# Editing an antibody against an archaeal HicB-like antitoxin

The target is the HicB-like antitoxin of a bacterial-type toxin-antitoxin system, from Archaea.

Target sequence: MGKPKHYLDIVIVKEKLSTGRPVFVAHCTSLGITSQGSTVEDATKNIKEAIDLYLEECPEKVEEVTSESPPTFSFVEV

Starting antibody Fv, numbered sequentially along each chain: VH: QVQLVESGPEMRKPGESLKISCKTSGYNFNFYWIAWVRQLPGKGLQWMGIIYPGDGEKRYHPSVQGHVTMSTDSSLTTAYLQWSSLKASDTGIYYCARIPLFQISPDEVESWGQGTLVTVSS VL: DIQLTQSPDSLAVSLGERATINCKSSQSIVSKKLGKSGLAWYQHKSGQPPKLLFFWASIRASGVSDRFSGSGSGTDFTLTIDNLQAEDVALYYCQHFRVFEYNFGQGTKLEIK

In silico complex, binder last:
Amino acid sequence: MGKPKHYLDIVIVKEKLSTGRPVFVAHCTSLGITSQGSTVEDATKNIKEAIDLYLEECPEKVEEVTSESPPTFSFVEV
Amino acid sequence: QVQLVESGPEMRKPGESLKISCKTSGYNFNFYWIAWVRQLPGKGLQWMGIIYPGDGEKRYHPSVQGHVTMSTDSSLTTAYLQWSSLKASDTGIYYCARIPLFQISPDEVESWGQGTLVTVSS
Amino acid sequence: DIQLTQSPDSLAVSLGERATINCKSSQSIVSKKLGKSGLAWYQHKSGQPPKLLFFWASIRASGVSDRFSGSGSGTDFTLTIDNLQAEDVALYYCQHFRVFEYNFGQGTKLEIK
């Protein structure tokens, strides 16, 4: 028997620090959590840690804000 | 550059209402929680609550629950703190801050307003 | 409800010497998931907003001088300022942070002797 998987969507955008150095900022708008990293991979790892801490303290949020299948994302050029 | 600019000093009498503001710029207002922290005479710093503009979710410290109201206006990128009936014990300096809920990386930076002095006296 | 008690309440230290500020929590504040203590340090100078110095007890925030260090775990924590300078005169607070709880200690006033 496997555990049900829960998914939260995040958006990662590239930004610049005040020094001009690039940074990736990850946003989880469902929980209001943000994290940063020097790479997309680091930003994802960091926001995962923050989400895990949040859900440890607020386990009721799992059913409220997650889905049991990964969402599909798309974008268009304008 | 992230900026939080608070409204100016206020003088009131007990029982009067007040609404102070925290105008933000330089970031996506709906993506970050805004915290309110006050400094009361002789008591140091006290967090008051946090509000998420993205969906209006808010949490209050128990000592101010029912006494103050936090709100936001996304079209003005502004957070508000208001009292329907001030007490003399509300005298203090009120800071707004954009903070991450958790600091994971040293590069995650807090941004603070300059503080609003609120004086409540007869 | 977790209470933080700082010691001393005020401290006077000569220029160039070491200042030591302690913070004790009423119970362990170690995050089970991370194995780190949810403890921050803030500096608050008159006429300025509070400034984050350390989080997770010992991780230095961006722009904080290497003269400052944070240490400790569980219930006992220390902020140390080496080679004390005049600009270090401030109130210092420890803070317990977890989801929706951000309680400060009572503060420590640091002065030049």

All structures and binding changes here are computed predictions, not laboratory measurements.

## Mutant 1

Q: Heavy-chain Tyr32 rests on target His27 and Thr34, and heavy-chain Tyr52 on target Thr29 and Gly32. What does p.Tyr32Gly + p.Tyr52Ile do?

A: Predicted binding is essentially unchanged. Gly32 hydrogen-bonds to target Thr34 through its backbone, while Ile52 only grazes the target. New contacts elsewhere may offset the lost rings.

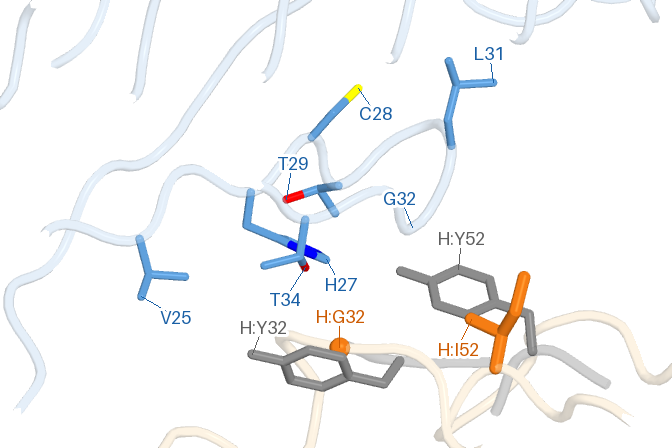
Heavy-chain p.Tyr32Gly + p.Tyr52Ile near target His27, Thr29, Gly32 and Thr34, with old side chains gray, new ones orange and target residues blue. Each close-up shows one of several predicted models, with close polar atoms joined by dashes; a bond that most other predictions lack is treated as absent in the text.

## Mutant 2

Q: Heavy-chain Ser105 brushes target Gln36 and Asn46. What if it changes along with Tyr32, in p.Tyr32Phe + p.Ser105Ala?

A: The mutant ranks about level. Phe32 lies against target Glu15, Val25 and Thr34, and Ala105 stays peripheral. Neither hydroxyl seems essential.

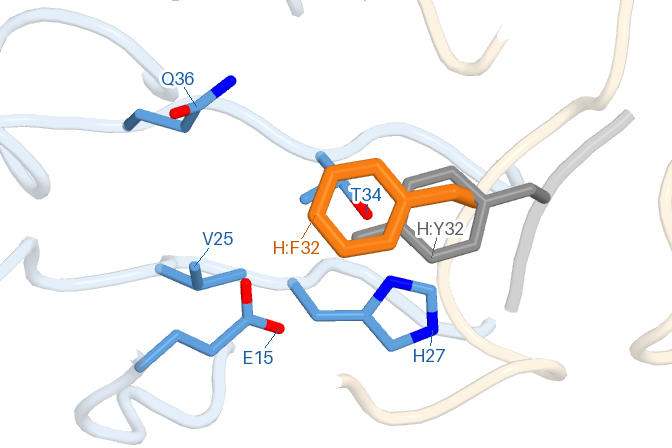
Heavy-chain p.Tyr32Phe near target Glu15, Val25, His27 and Thr34.

## Mutant 3

Q: Heavy-chain Tyr52 hydrogen-bonds to the backbone of target Thr29, and heavy-chain Asp107 skims target Gln36. How does p.Tyr52Arg + p.Asp107Ser fare?

A: Predicted binding holds steady. Arg52 keeps that hydrogen bond, apparently standing in for tyrosine, and Ser107 adds one to the Gln36 backbone.

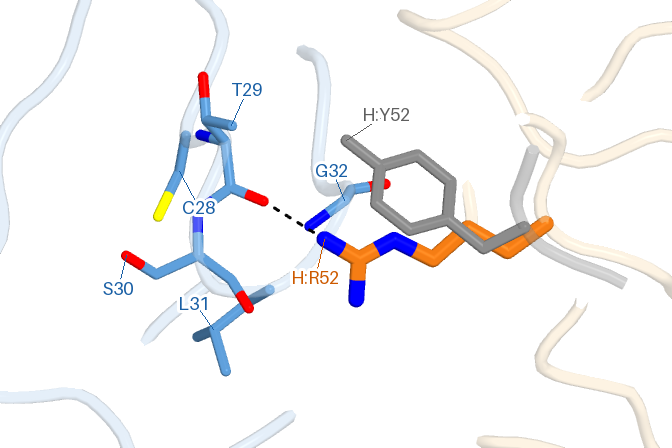
Heavy-chain p.Tyr52Arg near target Thr29, Leu31 and Gly32.

## Mutant 4

Q: Heavy-chain Phe31 and Tyr32 together cover target His27, Thr29 and Thr34. What follows from p.Phe31Ala + p.Tyr32Met?

A: Predicted binding is reduced. The modelled placement is too uncertain to read contacts from. Losing neighboring rings together may be costly, but neither edit can be singled out.

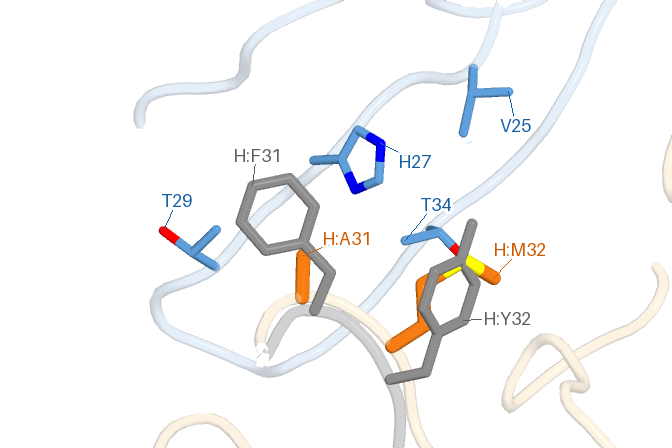
Heavy-chain p.Phe31Ala + p.Tyr32Met with target His27, Thr29 and Thr34.

## Mutant 5

Q: Light-chain Leu34 sits against Glu49 and Leu53 on a target helix. What does p.Leu34Lys do?

A: Predicted binding is improved. Lys34 forms a salt bridge with Glu49, and light-chain Lys33 now leans on target Glu56. Lysine probably suits this acidic helix because it offers both a greasy stem and a positive tip. This mutant becomes the parent sequence.

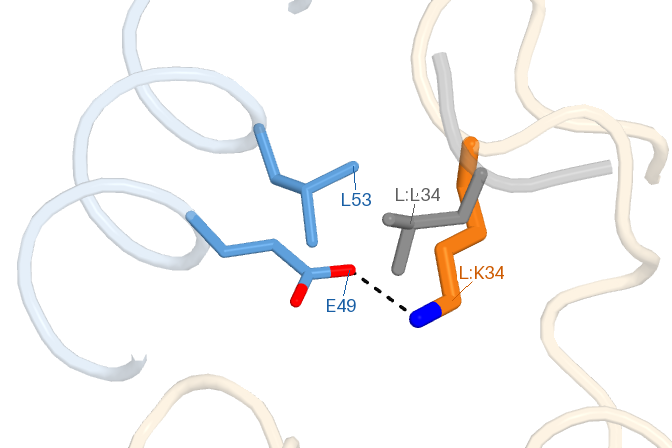
Light-chain p.Leu34Lys beside target Glu49 and Leu53.

## Mutant 6

Q: Heavy-chain Phe31 now contacts target His27 and Thr34, while Ser105 is just within reach of target Asn46. What about p.Phe31His + p.Ser105His?

A: It ranks alongside the parent sequence. His31 settles on target Thr29 and His105 on target Gln36. Heavy-chain Tyr32 picks up target His27 as Tyr52 lets go, suggesting a mere reshuffle.

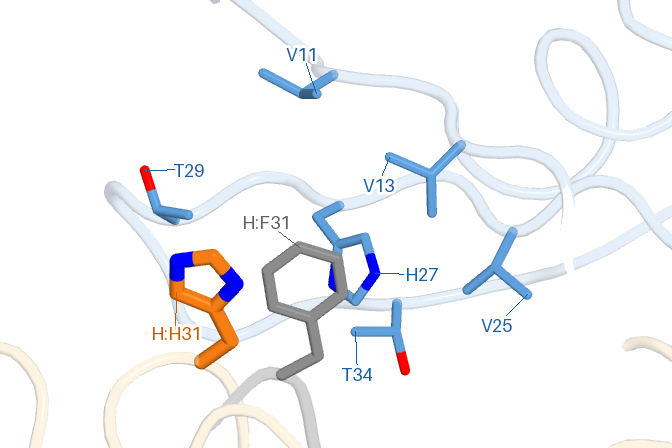
Heavy-chain p.Phe31His near target His27, Thr29 and Thr34.

## Mutant 7

Q: Heavy-chain Tyr52 touches target His27 and Gly32, and heavy-chain Leu101 meets target Tyr54. What comes of p.Tyr52Asn + p.Leu101Ser?

A: Predicted binding is about the same. Asn52 makes little contact, but Ser101 nestles against target Ile33 and hydrogen-bonds to the Thr34 backbone, perhaps making up for lost packing.

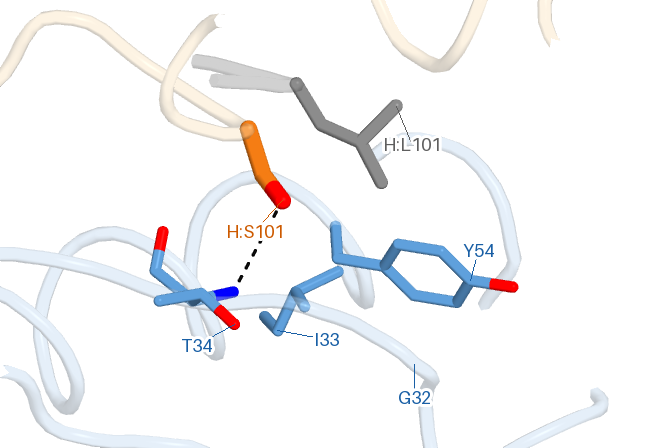
Heavy-chain p.Leu101Ser near target Ile33, Thr34 and Tyr54.

## Mutant 8

Q: Heavy-chain Arg98 grazes target Gln36, and light-chain Lys33 lies along target Asp52, Leu53 and Glu56. How does heavy-chain p.Arg98Ser + light-chain p.Lys33Gly rank?

A: About level. Ser98 has no stable contact, while Gly33 retains a backbone hydrogen bond to Glu56, which needs no side chain. Light-chain Lys34 moves onto Leu53, possibly compensating.

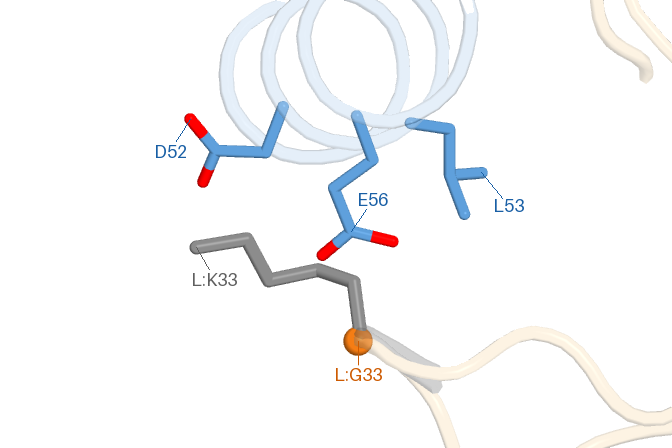
Light-chain p.Lys33Gly beside target Asp52, Leu53 and Glu56.

## Mutant 9

Q: Heavy-chain Tyr27 skims target Glu15, while Tyr32 rests on target Thr34 and hydrogen-bonds to Gln36. What does p.Tyr27His + p.Tyr32Gln do?

A: The mutant is predicted to bind more weakly. Both new residues make only glancing contact, and heavy-chain Phe31 trades target His27 and Thr34 for Thr29. Since glycine was tolerated at position 32, ring loss there is not a sufficient explanation.

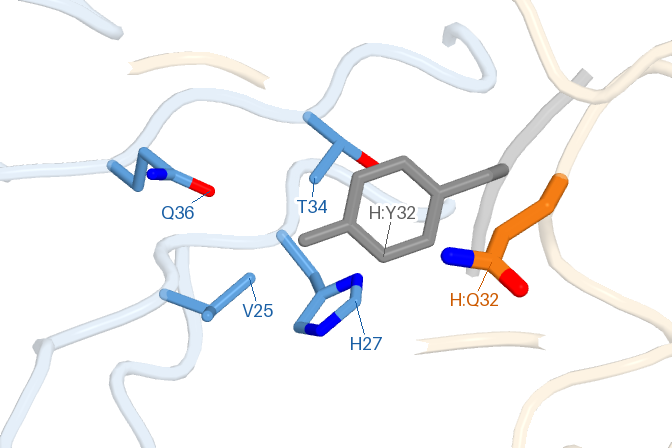
Heavy-chain p.Tyr32Gln near target His27, Thr34 and Gln36.

## Mutant 10

Q: Light-chain Gly38 has no lasting contact with the target. What happens with p.Gly38Arg?

A: Predicted binding is unchanged. Arg38 forms salt bridges with target Glu56 and Glu57, while heavy-chain Glu108 stops packing against target Ser35. Exposed charges give up water to pair, which may limit their benefit.

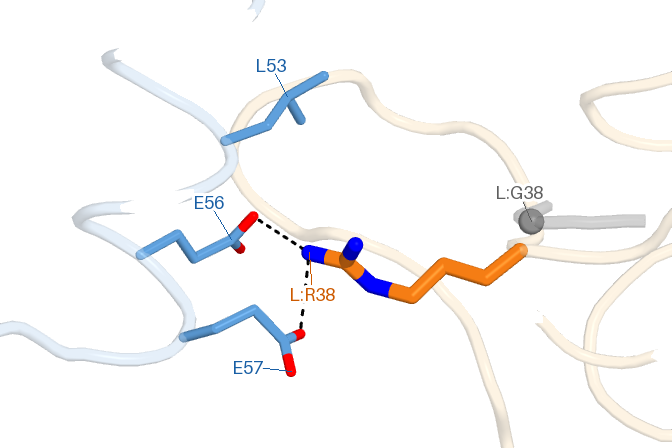
Light-chain p.Gly38Arg near target Leu53, Glu56 and Glu57.

## Mutant 11

Q: Heavy-chain Trp33 hydrogen-bonds to the backbone of target Gly32, and heavy-chain Ile104 fits against target Asn46, Glu49 and Ala50. How does p.Trp33Asn + p.Ile104Phe fare?

A: It ranks worse. Asn33 keeps the bond and Phe104 also reaches target Leu53, but light-chain Lys33 loses its hydrogen bond to target Glu56. The larger ring may nudge the helix, though losing tryptophan could equally be responsible.

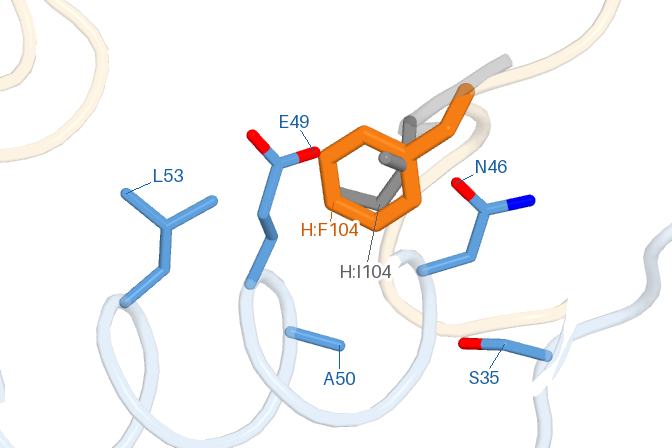
Heavy-chain p.Ile104Phe beside target Asn46, Glu49, Ala50 and Leu53.

## Mutant 12

Q: Heavy-chain Phe102 presses on target Leu53 and Tyr54, while light-chain Gly38 lacks a steady partner. What does heavy-chain p.Phe102Val + light-chain p.Gly38Arg do?

A: The pair is predicted to bind more tightly. Val102 touches target Ala50 as well as Leu53 and Tyr54, and Arg38 again bridges to Glu56 and Glu57. Arg38 alone was neutral, so valine appears to matter, by itself or with arginine, perhaps by letting the helix sit closer. Both edits enter the parent sequence.

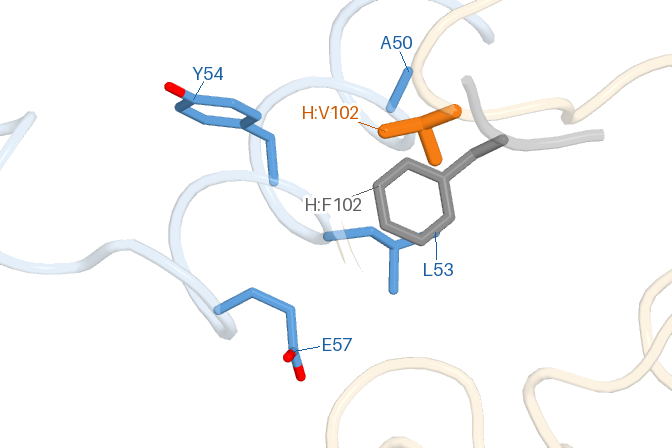
Heavy-chain p.Phe102Val beside target Ala50, Leu53 and Tyr54.

## Mutant 13

Q: Heavy-chain Ile104 still contacts target Asn46, Glu49 and Ala50. What about p.Ile104Leu?

A: Predicted binding shows no real change. Leu104 keeps Glu49 and Ala50 but leaves Asn46, so a similarly sized aliphatic side chain seems sufficient.

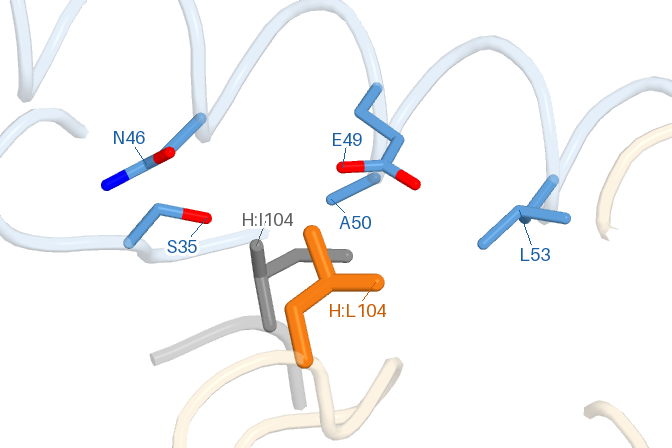
Heavy-chain p.Ile104Leu beside target Asn46, Glu49 and Ala50.

## Mutant 14

Q: Heavy-chain Leu101 now lies against target Ile33 and Tyr54. What does p.Leu101Ser do alone?

A: Predicted binding is reduced. Ser101 only brushes Ile33, while heavy-chain Val102 loses target Ala50 and heavy-chain Glu108 loses target Gln36. The Thr34 hydrogen bonds of mutant 7 are absent, so the lost hydrophobic contact probably goes uncompensated.

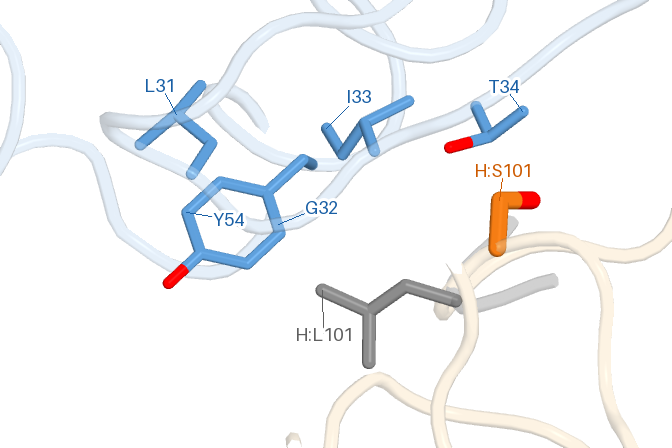
Heavy-chain p.Leu101Ser near target Ile33, Thr34 and Tyr54.

## Mutant 15

Q: Heavy-chain Ser105 skims target Asn46, and light-chain Arg98 forms a salt bridge with target Glu57. How does heavy-chain p.Ser105Thr + light-chain p.Arg98Pro fare?

A: It ranks better, and both edits are kept. Thr105 and Pro98 make only faint contact, while heavy-chain Glu108 gains a hydrogen bond to target Ser35. The contacts do not readily explain the gain. Light-chain Arg38 already pairs with Glu57, and proline may stiffen its loop, but neither edit is tested alone.

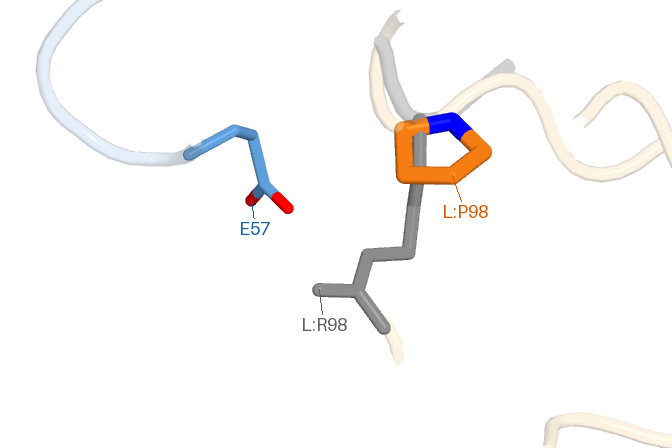
Light-chain p.Arg98Pro beside target Glu57.

## What this target wants from a binder

Mutant 15 is the best design, carrying heavy-chain p.Phe102Val + p.Ser105Thr and light-chain p.Leu34Lys + p.Gly38Arg + p.Arg98Pro. It ranks far better than the start, with moderate confidence in its predicted interface.

Final sequence: VH: QVQLVESGPEMRKPGESLKISCKTSGYNFNFYWIAWVRQLPGKGLQWMGIIYPGDGEKRYHPSVQGHVTMSTDSSLTTAYLQWSSLKASDTGIYYCARIPLVQITPDEVESWGQGTLVTVSS VL: DIQLTQSPDSLAVSLGERATINCKSSQSIVSKKKGKSRLAWYQHKSGQPPKLLFFWASIRASGVSDRFSGSGSGTDFTLTIDNLQAEDVALYYCQHFPVFEYNFGQGTKLEIK

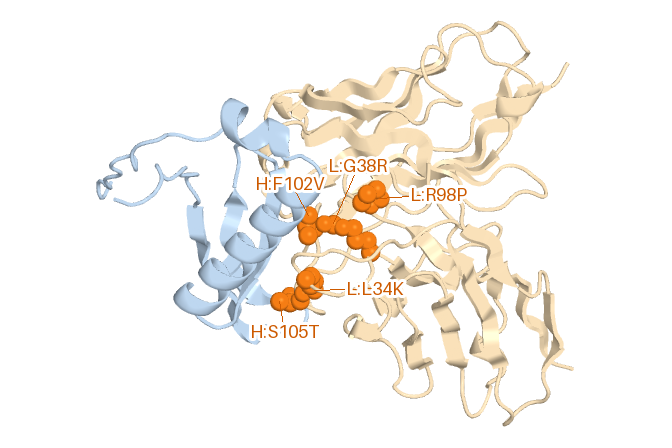
The final complex, with the target pale blue, the binder pale orange and side chains that differ from the start as orange spheres.

The predictions favor aliphatic side chains at heavy-chain 101, 102 and 104, against target Ile33, Ala50, Leu53 and Tyr54: leucine, valine, and isoleucine or leucine, respectively. Beside this patch, they favor positive charge facing the acidic helix. Light-chain Lys34 pairs with target Glu49, and light-chain Arg38 with target Glu56 and Glu57, although Arg38 brings no gain alone.

Heavy-chain 31 to 33 and 52 cover the target surface from His27 to Thr34, and heavy-chain Glu108 holds target Ser35 and Gln36. Position 52 accepts varied side chains, while the starting aromatics remain the cautious choice at 31 to 33.

The predictions argue against replacing Phe31 and Tyr32 together, pairing His27 with Gln32 or Asn33 with Phe104, and shrinking Leu101 without compensating contacts, all in the heavy chain.